Scientist: The target is a DUF1871 domain-containing protein from Paenibacillaceae: MNRELFTLVKKIINEWDPSGLLAIHCPEDEYHSEINEIIIYLESQENLKDDELGNYIYKIFKEYLEEQFNETREKSIEISQRIIKEINDETYYR

The starting design is an antibody Fv, numbered sequentially along each chain: VH: EVQLVQSGAEVKKPGASVKVSCEASGYNFTYYAINWVRQATGQGPEWMGWMNPKSGVTGYAQKFQGRVTLTGDTSISTAYMELSSLRSEDTAVYYCARSFNILLPGGGQALSLWGRGTLVTVSS VL: DIVMTQSPSILSASVGDRVTITCRASQTIIDRLAWYQQKPAEAPKLLIYKANILRSGVPSRFSGSGSGTEFTLTISSLQPDDFGIYYCQQSYELPLNFGQGTKVEIK

This is the structural model for those sequences.
């Protein structure tokens, strides 16, 4: 597992808290499955465009949370842009 | 439409420097690492270094440390490789190559997009 | 530096044969292994990344396996278009070394 990528994406997703589950004291790992899907997607996409990650985030959260997910596609795109920006700021090789 | 276009062939004398350009198009230049790989006739590819185009952070193979400089100009989506103190052994085709993934923490990037290569010939 | 060693150096095979190329790393690289095909006078072409994931557009007769220190590239039914030199490359740590190559010749 890419621990640095997971930590970075988790921070952004948990701050977003798209279904309000953390605000009502659900566990901090409530979005773990969605975060893993995002990571797998990032590692598999050769020519990633800005809107594609955001659309994917929207799709995944809708699939996992169904009626508990009420955020807009536009908000998911904003979240994706933040993820990409923070990834770039943190990149290094061993 | 996604491509890397390299500058043309160079002929240099020992002791000179060469600077090869690599212009990216069709993708967001700052999202992906640019790597430089050279290949002498009849030999395997030799990795020289990489650069993060947004931050300018670089990593070099120890063999080239002190002789190679990787830079970029984001305003024209172009990466550069400069190799100084050239020797005949530096005669090779020089490739720029882009990572498969966007820049991700933890490394592990294959090279999916390659320029056509730039022949650099070093001779007296 | 991590040293990547390929075997065999040269492989002669007939169209339709199953071909296997081995790549060994001098230390664990987990799954940070890519396979490339190179034709004469061309840049290398990425076939497989993360040891076993086929790049989009690469024929399904190509497959990769392995983890840690030992990896294989398999061509299930060799085609005339598959001649060339194959390279592995590790991307676990700098420098991102290539193997020395395996030349595949079609009889």
């Amino acid at each position: 597992m890419n621990r640095e990528l997971f930590t970075l994406v988790k921070k952004i997703i948990n701050e977003w808290d798209p279904s309000g589950l953390l605000a009502i004291h659900c566990p901090e790992d409530e979005y773990h499955s969605e975060i893993n899907e995002i990571i797998i997607y990032l590692e598999s996409q050769e020519n990633l465009k800005d809107d594609e990650l955001g659309n994917y985030i929207y799709k995944i959260f809708k699939e996992y949370l169904e009626e508990q997910f009420n955020e807009t596609r536009e908000k998911s795109i904003e979240i994706s842009q933040r993820i990409i920006k923070e990834i770039n700021d943190e990149t290094y090789y061993r | 439409e996604v491509q890397l276009v390299q500058s043309g062939a160079e002929v240099k004398k020992p002791g000179a420097s060469v600077k090869v350009s690599c212009e990216a198009s069709g993708y967001n230049f700052t999202y992906y690492a640019i790597n430089w790989v050279r290949q002498a006739t009849g030999q395997g590819p030799e990795w020289m270094g990489w650069m993060n185009p947004k931050s300018g952070v670089t990593g070099y193979a120890q063999k080239f440390q002190g002789r190679v400089t990787l830079t970029g100009d984001t305003s024209i989506s172009t990466a550069y490789m400069e190799l100084s103190s050239l020797r005949s052994e530096d005669t090779a085709v020089y490739y720029c190559a882009r990572s498969f993934n966007i820049l991700l923490p933890g490394g592990g990037q294959a090279l999916s997009l390659w320029g056509r290569g730039t022949l650099v010939t070093v001779s007296s | 530096d991590i040293v990547m060693t390929q075997s065999p150096s040269i492989l002669s095979a007939s169209v339709g044969d199953r071909v296997t190329i081995t790549c060994r790393a001098s230390q664990t690289i987990i799954d940070r292994l890519a396979w490339y095909q190179q034709k004469p006078a061309e840049a290398p072409k990425l076939l497989i990344y993360k040891a076993n994931i086929l790049r989009s557009g690469v024929p399904s007769r190509f497959s990769g396996s392995g983890s840690g220190t030992e990896f294989t590239l398999t061509i299930s039914s060799l085609q005339p278009d598959d001649f060339g030199i194959y390279y592995c490359q590790q991307s676990y740590e700098l420098p991102l070394n290539f193997g020395q190559g395996t030349k595949v010749e079609i009889k």

How does it sit?

Colleague: All the structures and outcomes here are model predictions, untested by experiment. CDR-H3 lies against target L5, L42 and I87. VH Y32 and R98 hydrogen-bond to the target's E46–L48 loop, while VL K50 and R55 form salt bridges with target E43 and E46. Both chains contact target Y93.

Scientist: With that as the reference, rate K to Q at VH position 54. The lysine rests on target N88 and pairs with D89.

Colleague: Neutral, most likely, so the reference stays. Glutamine gives up the salt bridge but keeps the N88 packing and adds a hydrogen bond there, perhaps an even trade.

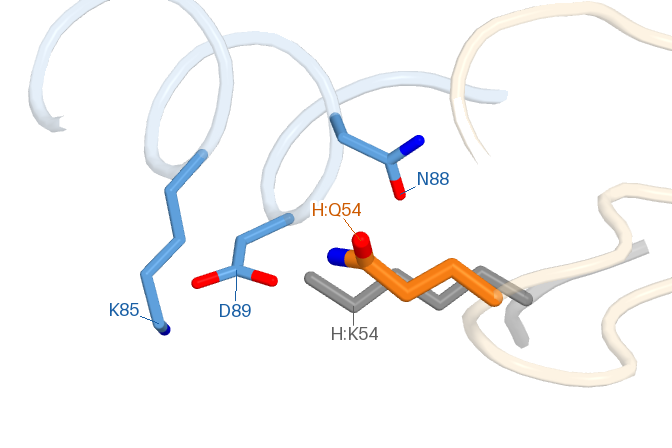
VH position 54, K to Q, near target N88 and D89, with the old side chain gray, the new orange and the target blue. In every panel, a dashed line is a polar contact in that particular model; the text goes by what most predictions agree on, which may be fewer bonds.

Scientist: I'm worried about Y to K at VH position 31 with F to E at VH position 100. The rings contact target I84 and S44/E46, respectively. Should I be?

Colleague: Yes, predicted binding is far worse, with no reliable placement. Both rings become charges, and glutamate might repel target E46, but either change could be responsible.

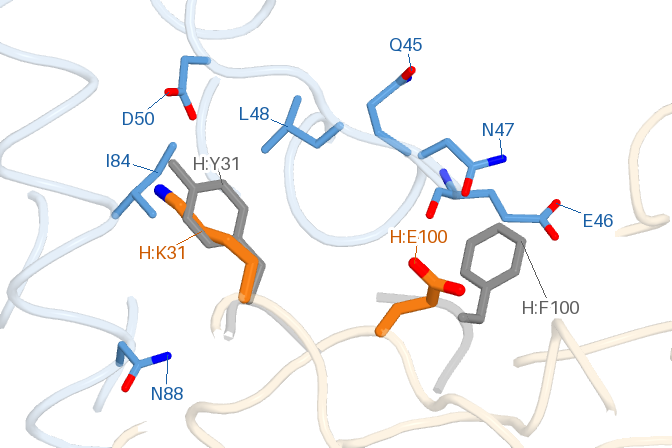
VH Y to K at 31 and F to E at 100, overlaid near target I84 and E46.

Scientist: Would F to P at VH position 100 with R to K at VL position 55 bind better or worse? Both original residues contact target E46.

Colleague: Far worse than the reference, by prediction, and the pose is uncertain. Proline removes the aromatic surface and may distort CDR-H3, though it isn't tested alone.

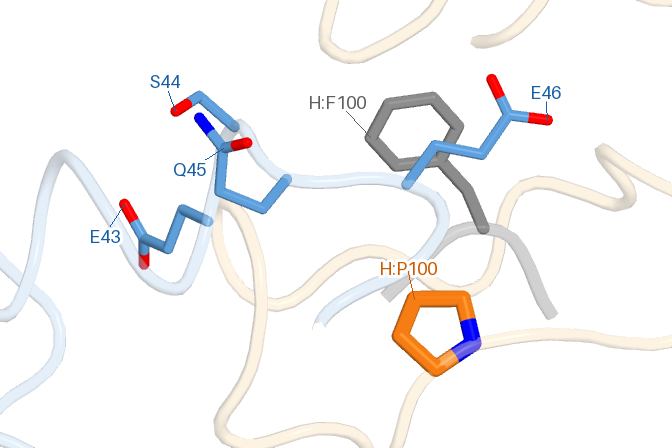
VH F to P at 100, overlaid near target S44 and E46.

Scientist: Rate L to Y at VH position 103 with P to V at VH position 105. The leucine contacts target T91, the proline N2, E4 and L5.

Colleague: Harmful, most likely. Tyrosine moves to target L5, E43 and I87, while valine keeps the N2 backbone bond and touches E4 and E90. VH L104 loses target L5 and E43, so the larger ring may be displacing its neighbor.

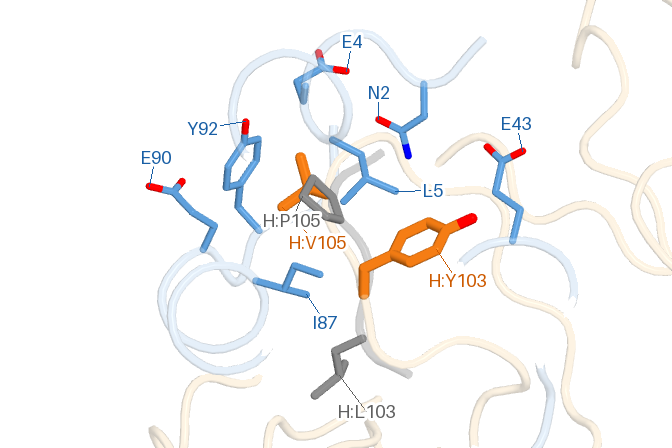
VH L to Y at 103 and P to V at 105, near target E4, L5 and I87.

Scientist: Should I worry about L to Y at VL position 94? It sits against target Y93.

Colleague: Yes, binding is predicted to worsen. Tyrosine finds no lasting contact, and VL L96 also loses target Y93. The ring may fit this spot poorly.

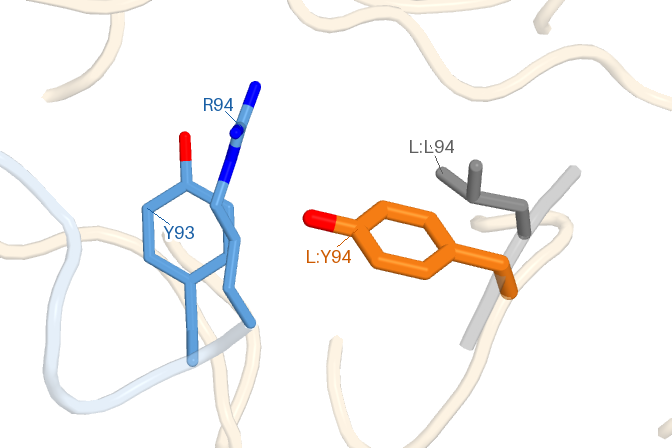
VL L to Y at 94, near target Y93 and R94.

Scientist: Is G to L at VH position 106 with Y to W at VL position 92 better or worse? The glycine grazes target E4 and Y92; the tyrosine has no consistent contact.

Colleague: Predicted to be far worse, without a dependable pose. The old contacts don't explain it, though CDR-H3 may need glycine's flexibility.

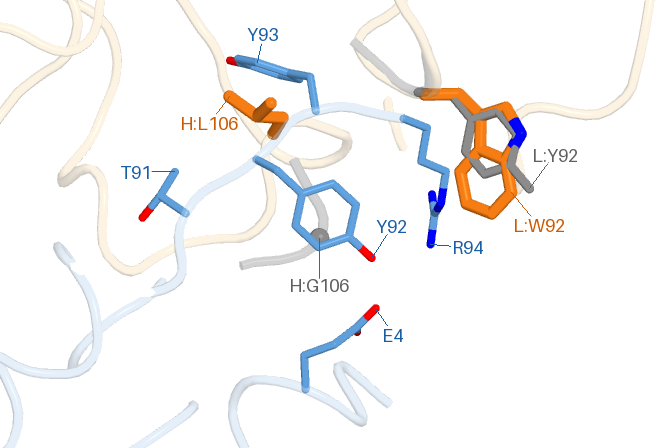
VH G to L at 106 and VL Y to W at 92, overlaid near target E4, Y92 and R94.

Scientist: Rate G to S at that same VH position 106, with R to K at VL position 55, target E46's partner.

Colleague: Probably harmful. Lysine keeps the salt bridge, but serine makes no stable contact. VH L104 loses target E43 and I87, and VH P105 loses E4. That suggests a disturbed loop, without isolating the cause.

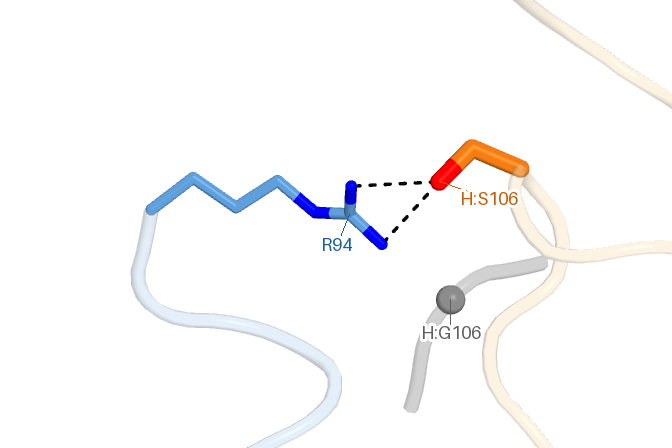
VH G to S at 106, near target R94.

Scientist: Might Y to W at VH position 31, against target I84, wreck binding?

Colleague: No, it should enhance it, and this becomes the reference. Tryptophan keeps I84 and reaches target L48 and K49. Its broader ring plausibly covers more nonpolar surface.

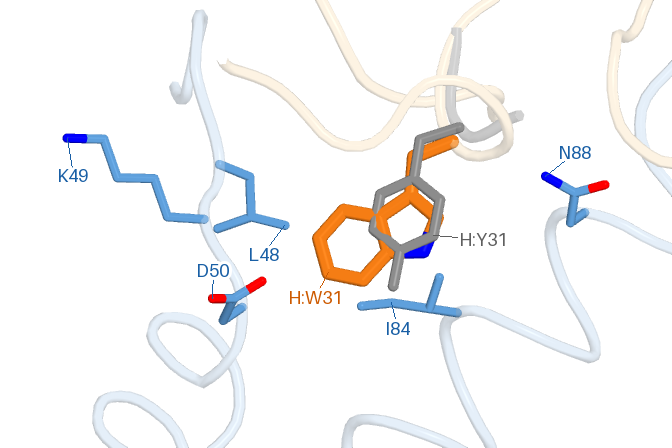
VH Y to W at 31, near target L48, K49 and I84.

Scientist: Would K to Q at VH position 54 with L to I at VH position 103 bind better or worse? Both now only brush target N88 and its neighbors.

Colleague: Better, the model predicts, and both carry forward. Glutamine lies on target N88 and hydrogen-bonds to D89; isoleucine meets T91. VL gains contacts with target R94 while losing Y93 and the E43 salt bridge. Glutamine alone looked neutral earlier, so isoleucine's branched shape may help, but the background differs.

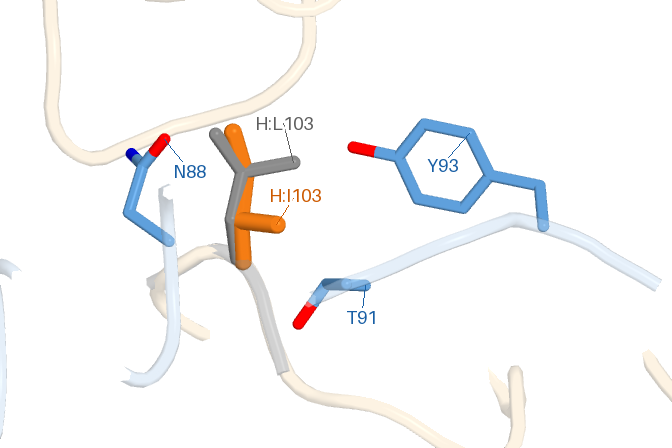
VH L to I at 103, near target N88, T91 and Y93.

Scientist: Rate Y to A at VH position 32 with W to N at VH position 50. The tyrosine bonds to the backbone of target E46 and L48; the tryptophan contacts Y93.

Colleague: Very harmful, most likely. No convincing pose emerges, perhaps because two separate anchors go at once.

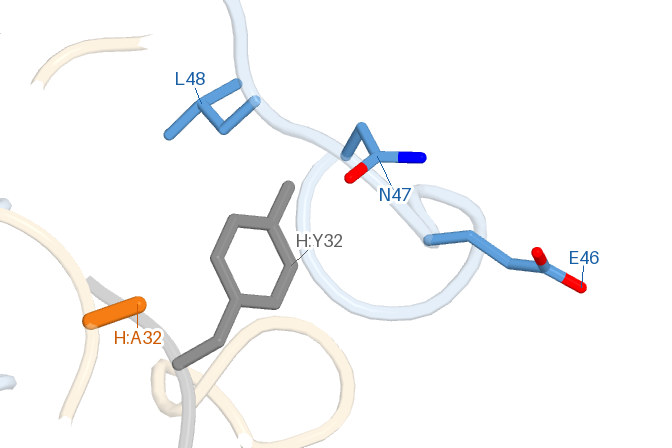
VH Y to A at 32, near target E46, N47 and L48.

Scientist: Should I worry about Y to L at VH position 32 with N to V at VH position 52? They hydrogen-bond to that target loop and N88, respectively.

Colleague: Yes, expect much weaker binding. The pose shifts, leaving leucine skimming target E46 and valine against Y92. VH T30 and Q54 lose target N88. Neither new side chain can hydrogen-bond, and fresh packing elsewhere apparently doesn't compensate.

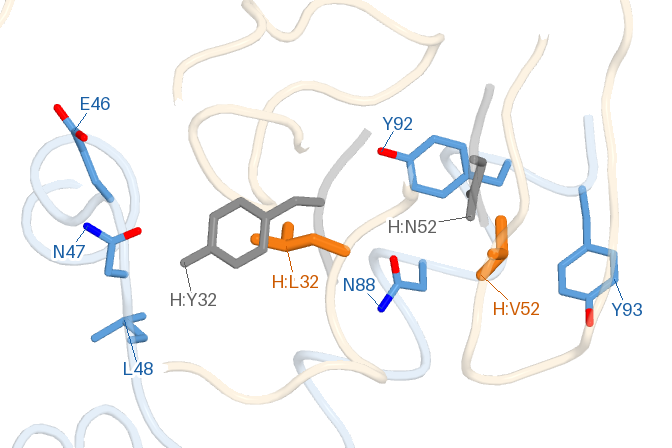
VH Y to L at 32 and N to V at 52, near target E46, N88 and Y92.

Scientist: Is R to T at VH position 98 better or worse? Arginine bonds to target N47 and the E46 backbone.

Colleague: Far worse in the prediction, with no trustworthy placement. Threonine is probably too short to make those bonds, and this single change points directly to arginine's importance.

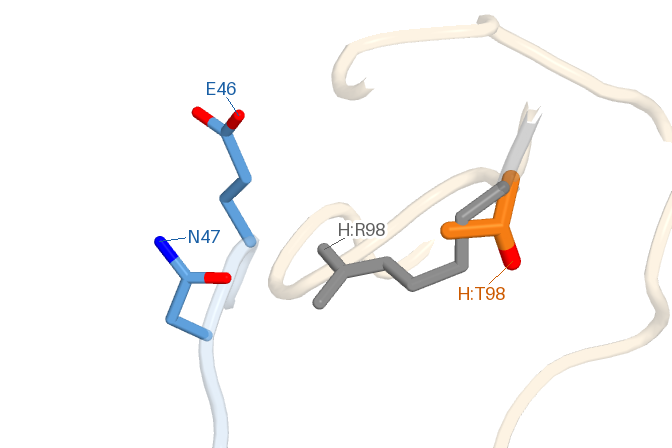
VH R to T at 98, overlaid near target E46 and N47.

Scientist: Rate G to P at VH position 108 with L to W at VL position 96. Neither currently holds a target contact.

Colleague: Beneficial, most likely, and both join the reference. Both new rings settle against target Y93, as does VL L94 again. VH L104 gains a backbone bond to Y93 and VH P105 reaches target L8, though VH N101 loses target L42 and E43. Enclosing the tyrosine may explain the gain; the credit can't be divided.

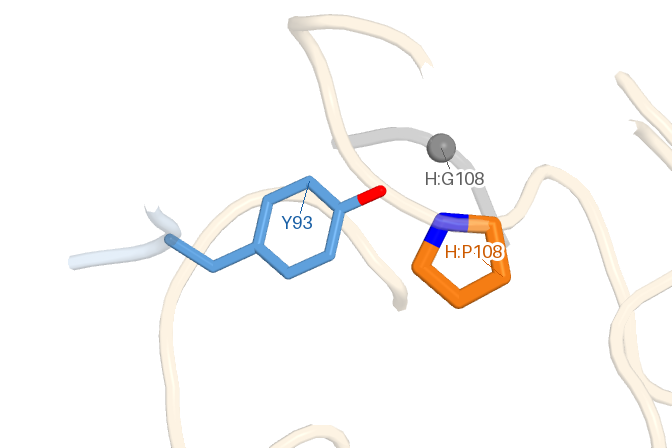
VH G to P at 108, near target Y93.

Scientist: I'm worried about W to M at VH position 50 with L to D at VL position 94. Both contact target Y93, and the leucine also holds R94. Should I be?

Colleague: Yes, predicted binding drops. Methionine keeps Y93, and aspartate hydrogen-bonds to it and forms a salt bridge with R94. But VH L104 and P108 lose target Y93, and VH P105 loses L8. The polar gains seem not to repay the lost fit.

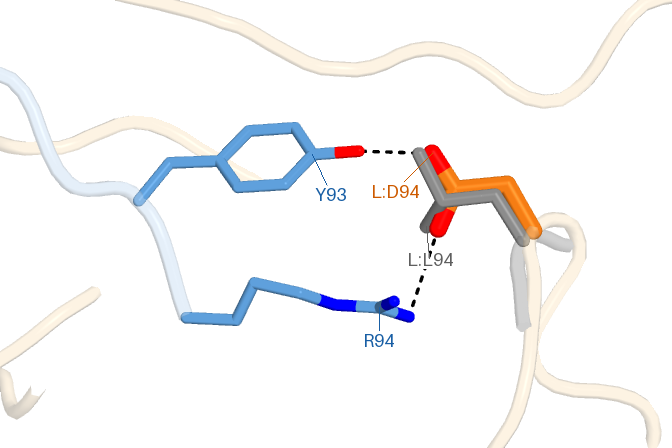
VL L to D at 94, near target Y93 and R94.

Scientist: Would Y to S at VH position 32, the loop's backbone partner, with Y to F at VL position 49 do better or worse? That framework tyrosine grazes target S44.

Colleague: Far worse, as modelled. Phenylalanine rests on S44, but serine loses the target and the pose moves, pulling VH W31 off target L48 and K49. Serine's hydroxyl presumably lacks tyrosine's reach.

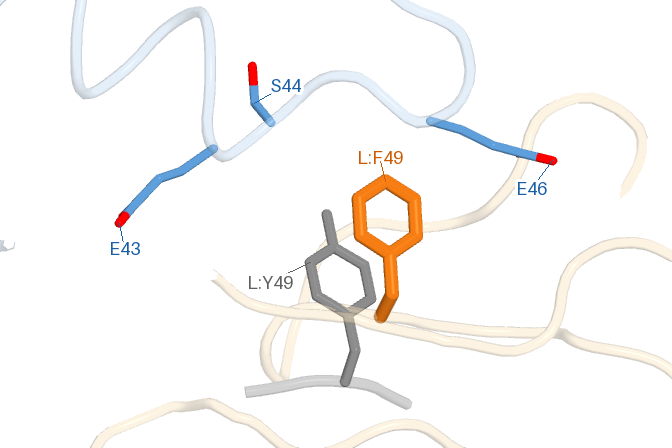
VL Y to F at 49, near target E43, S44 and E46.

Scientist: Rate Y to K at VH position 32 with Q to K at VH position 109. The tyrosine holds target E46 and L48; the glutamine brushes E43.

Colleague: Very harmful, most likely, with no settled pose. Positive charge near acidic residues apparently isn't enough. Every replacement of VH Y32 fares badly, though always with a second change.

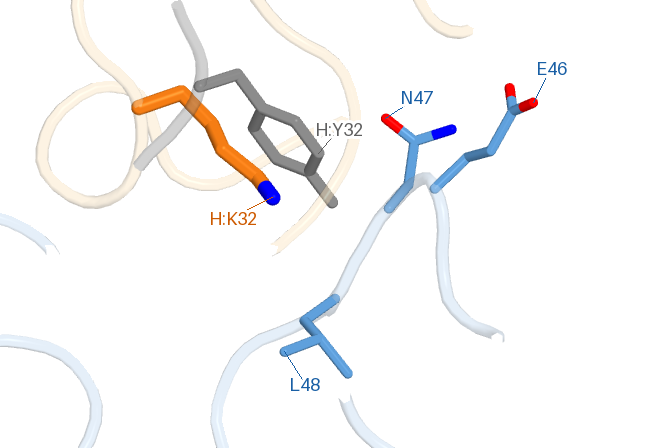
VH Y to K at 32, near target E46, N47 and L48.

Scientist: Which design is best overall?

Colleague: The one with VH W31, Q54, I103 and P108 plus VL W96. It has a confident modelled interface and is predicted to bind far better than the start: VH: EVQLVQSGAEVKKPGASVKVSCEASGYNFTWYAINWVRQATGQGPEWMGWMNPQSGVTGYAQKFQGRVTLTGDTSISTAYMELSSLRSEDTAVYYCARSFNIILPGGPQALSLWGRGTLVTVSS VL: DIVMTQSPSILSASVGDRVTITCRASQTIIDRLAWYQQKPAEAPKLLIYKANILRSGVPSRFSGSGSGTEFTLTISSLQPDDFGIYYCQQSYELPWNFGQGTKVEIK

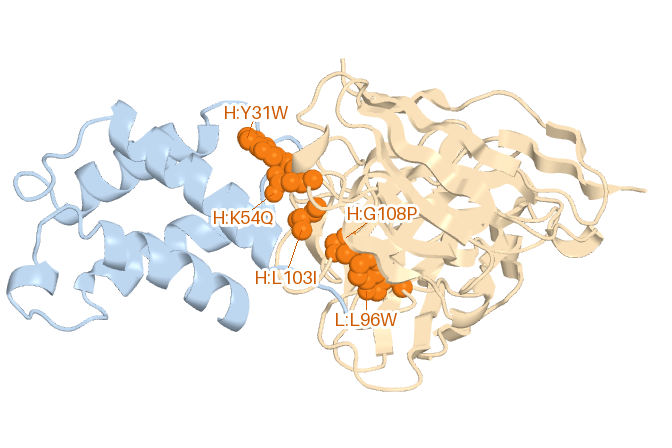
The final complex, with the target pale blue, the binder pale orange and changed side chains as orange spheres.

Scientist: So what does this target want?

Colleague: The predictions favor long hydrogen-bond donors for its E46–L48 loop, namely VH Y32 and R98, with aromatic VH F100 alongside and positive VL K50 and R55 facing target E43 and E46. They favor a broad ring at VH 31 over target L48, K49 and I84, and amides at VH 52 and 54 for target N88 and D89. Nonpolar VH I102 through P105 cover target L5, L8, L42 and T91, while VH W50 and P108 and VL L94 and W96 enclose target Y93.

They argue against shortening the loop's donors and against tyrosine at VL 94. More tentatively, since these changes come in pairs, avoid replacing VH G106 or F100, putting a bulky ring at VH 103, or trading the packing around target Y93 for charge.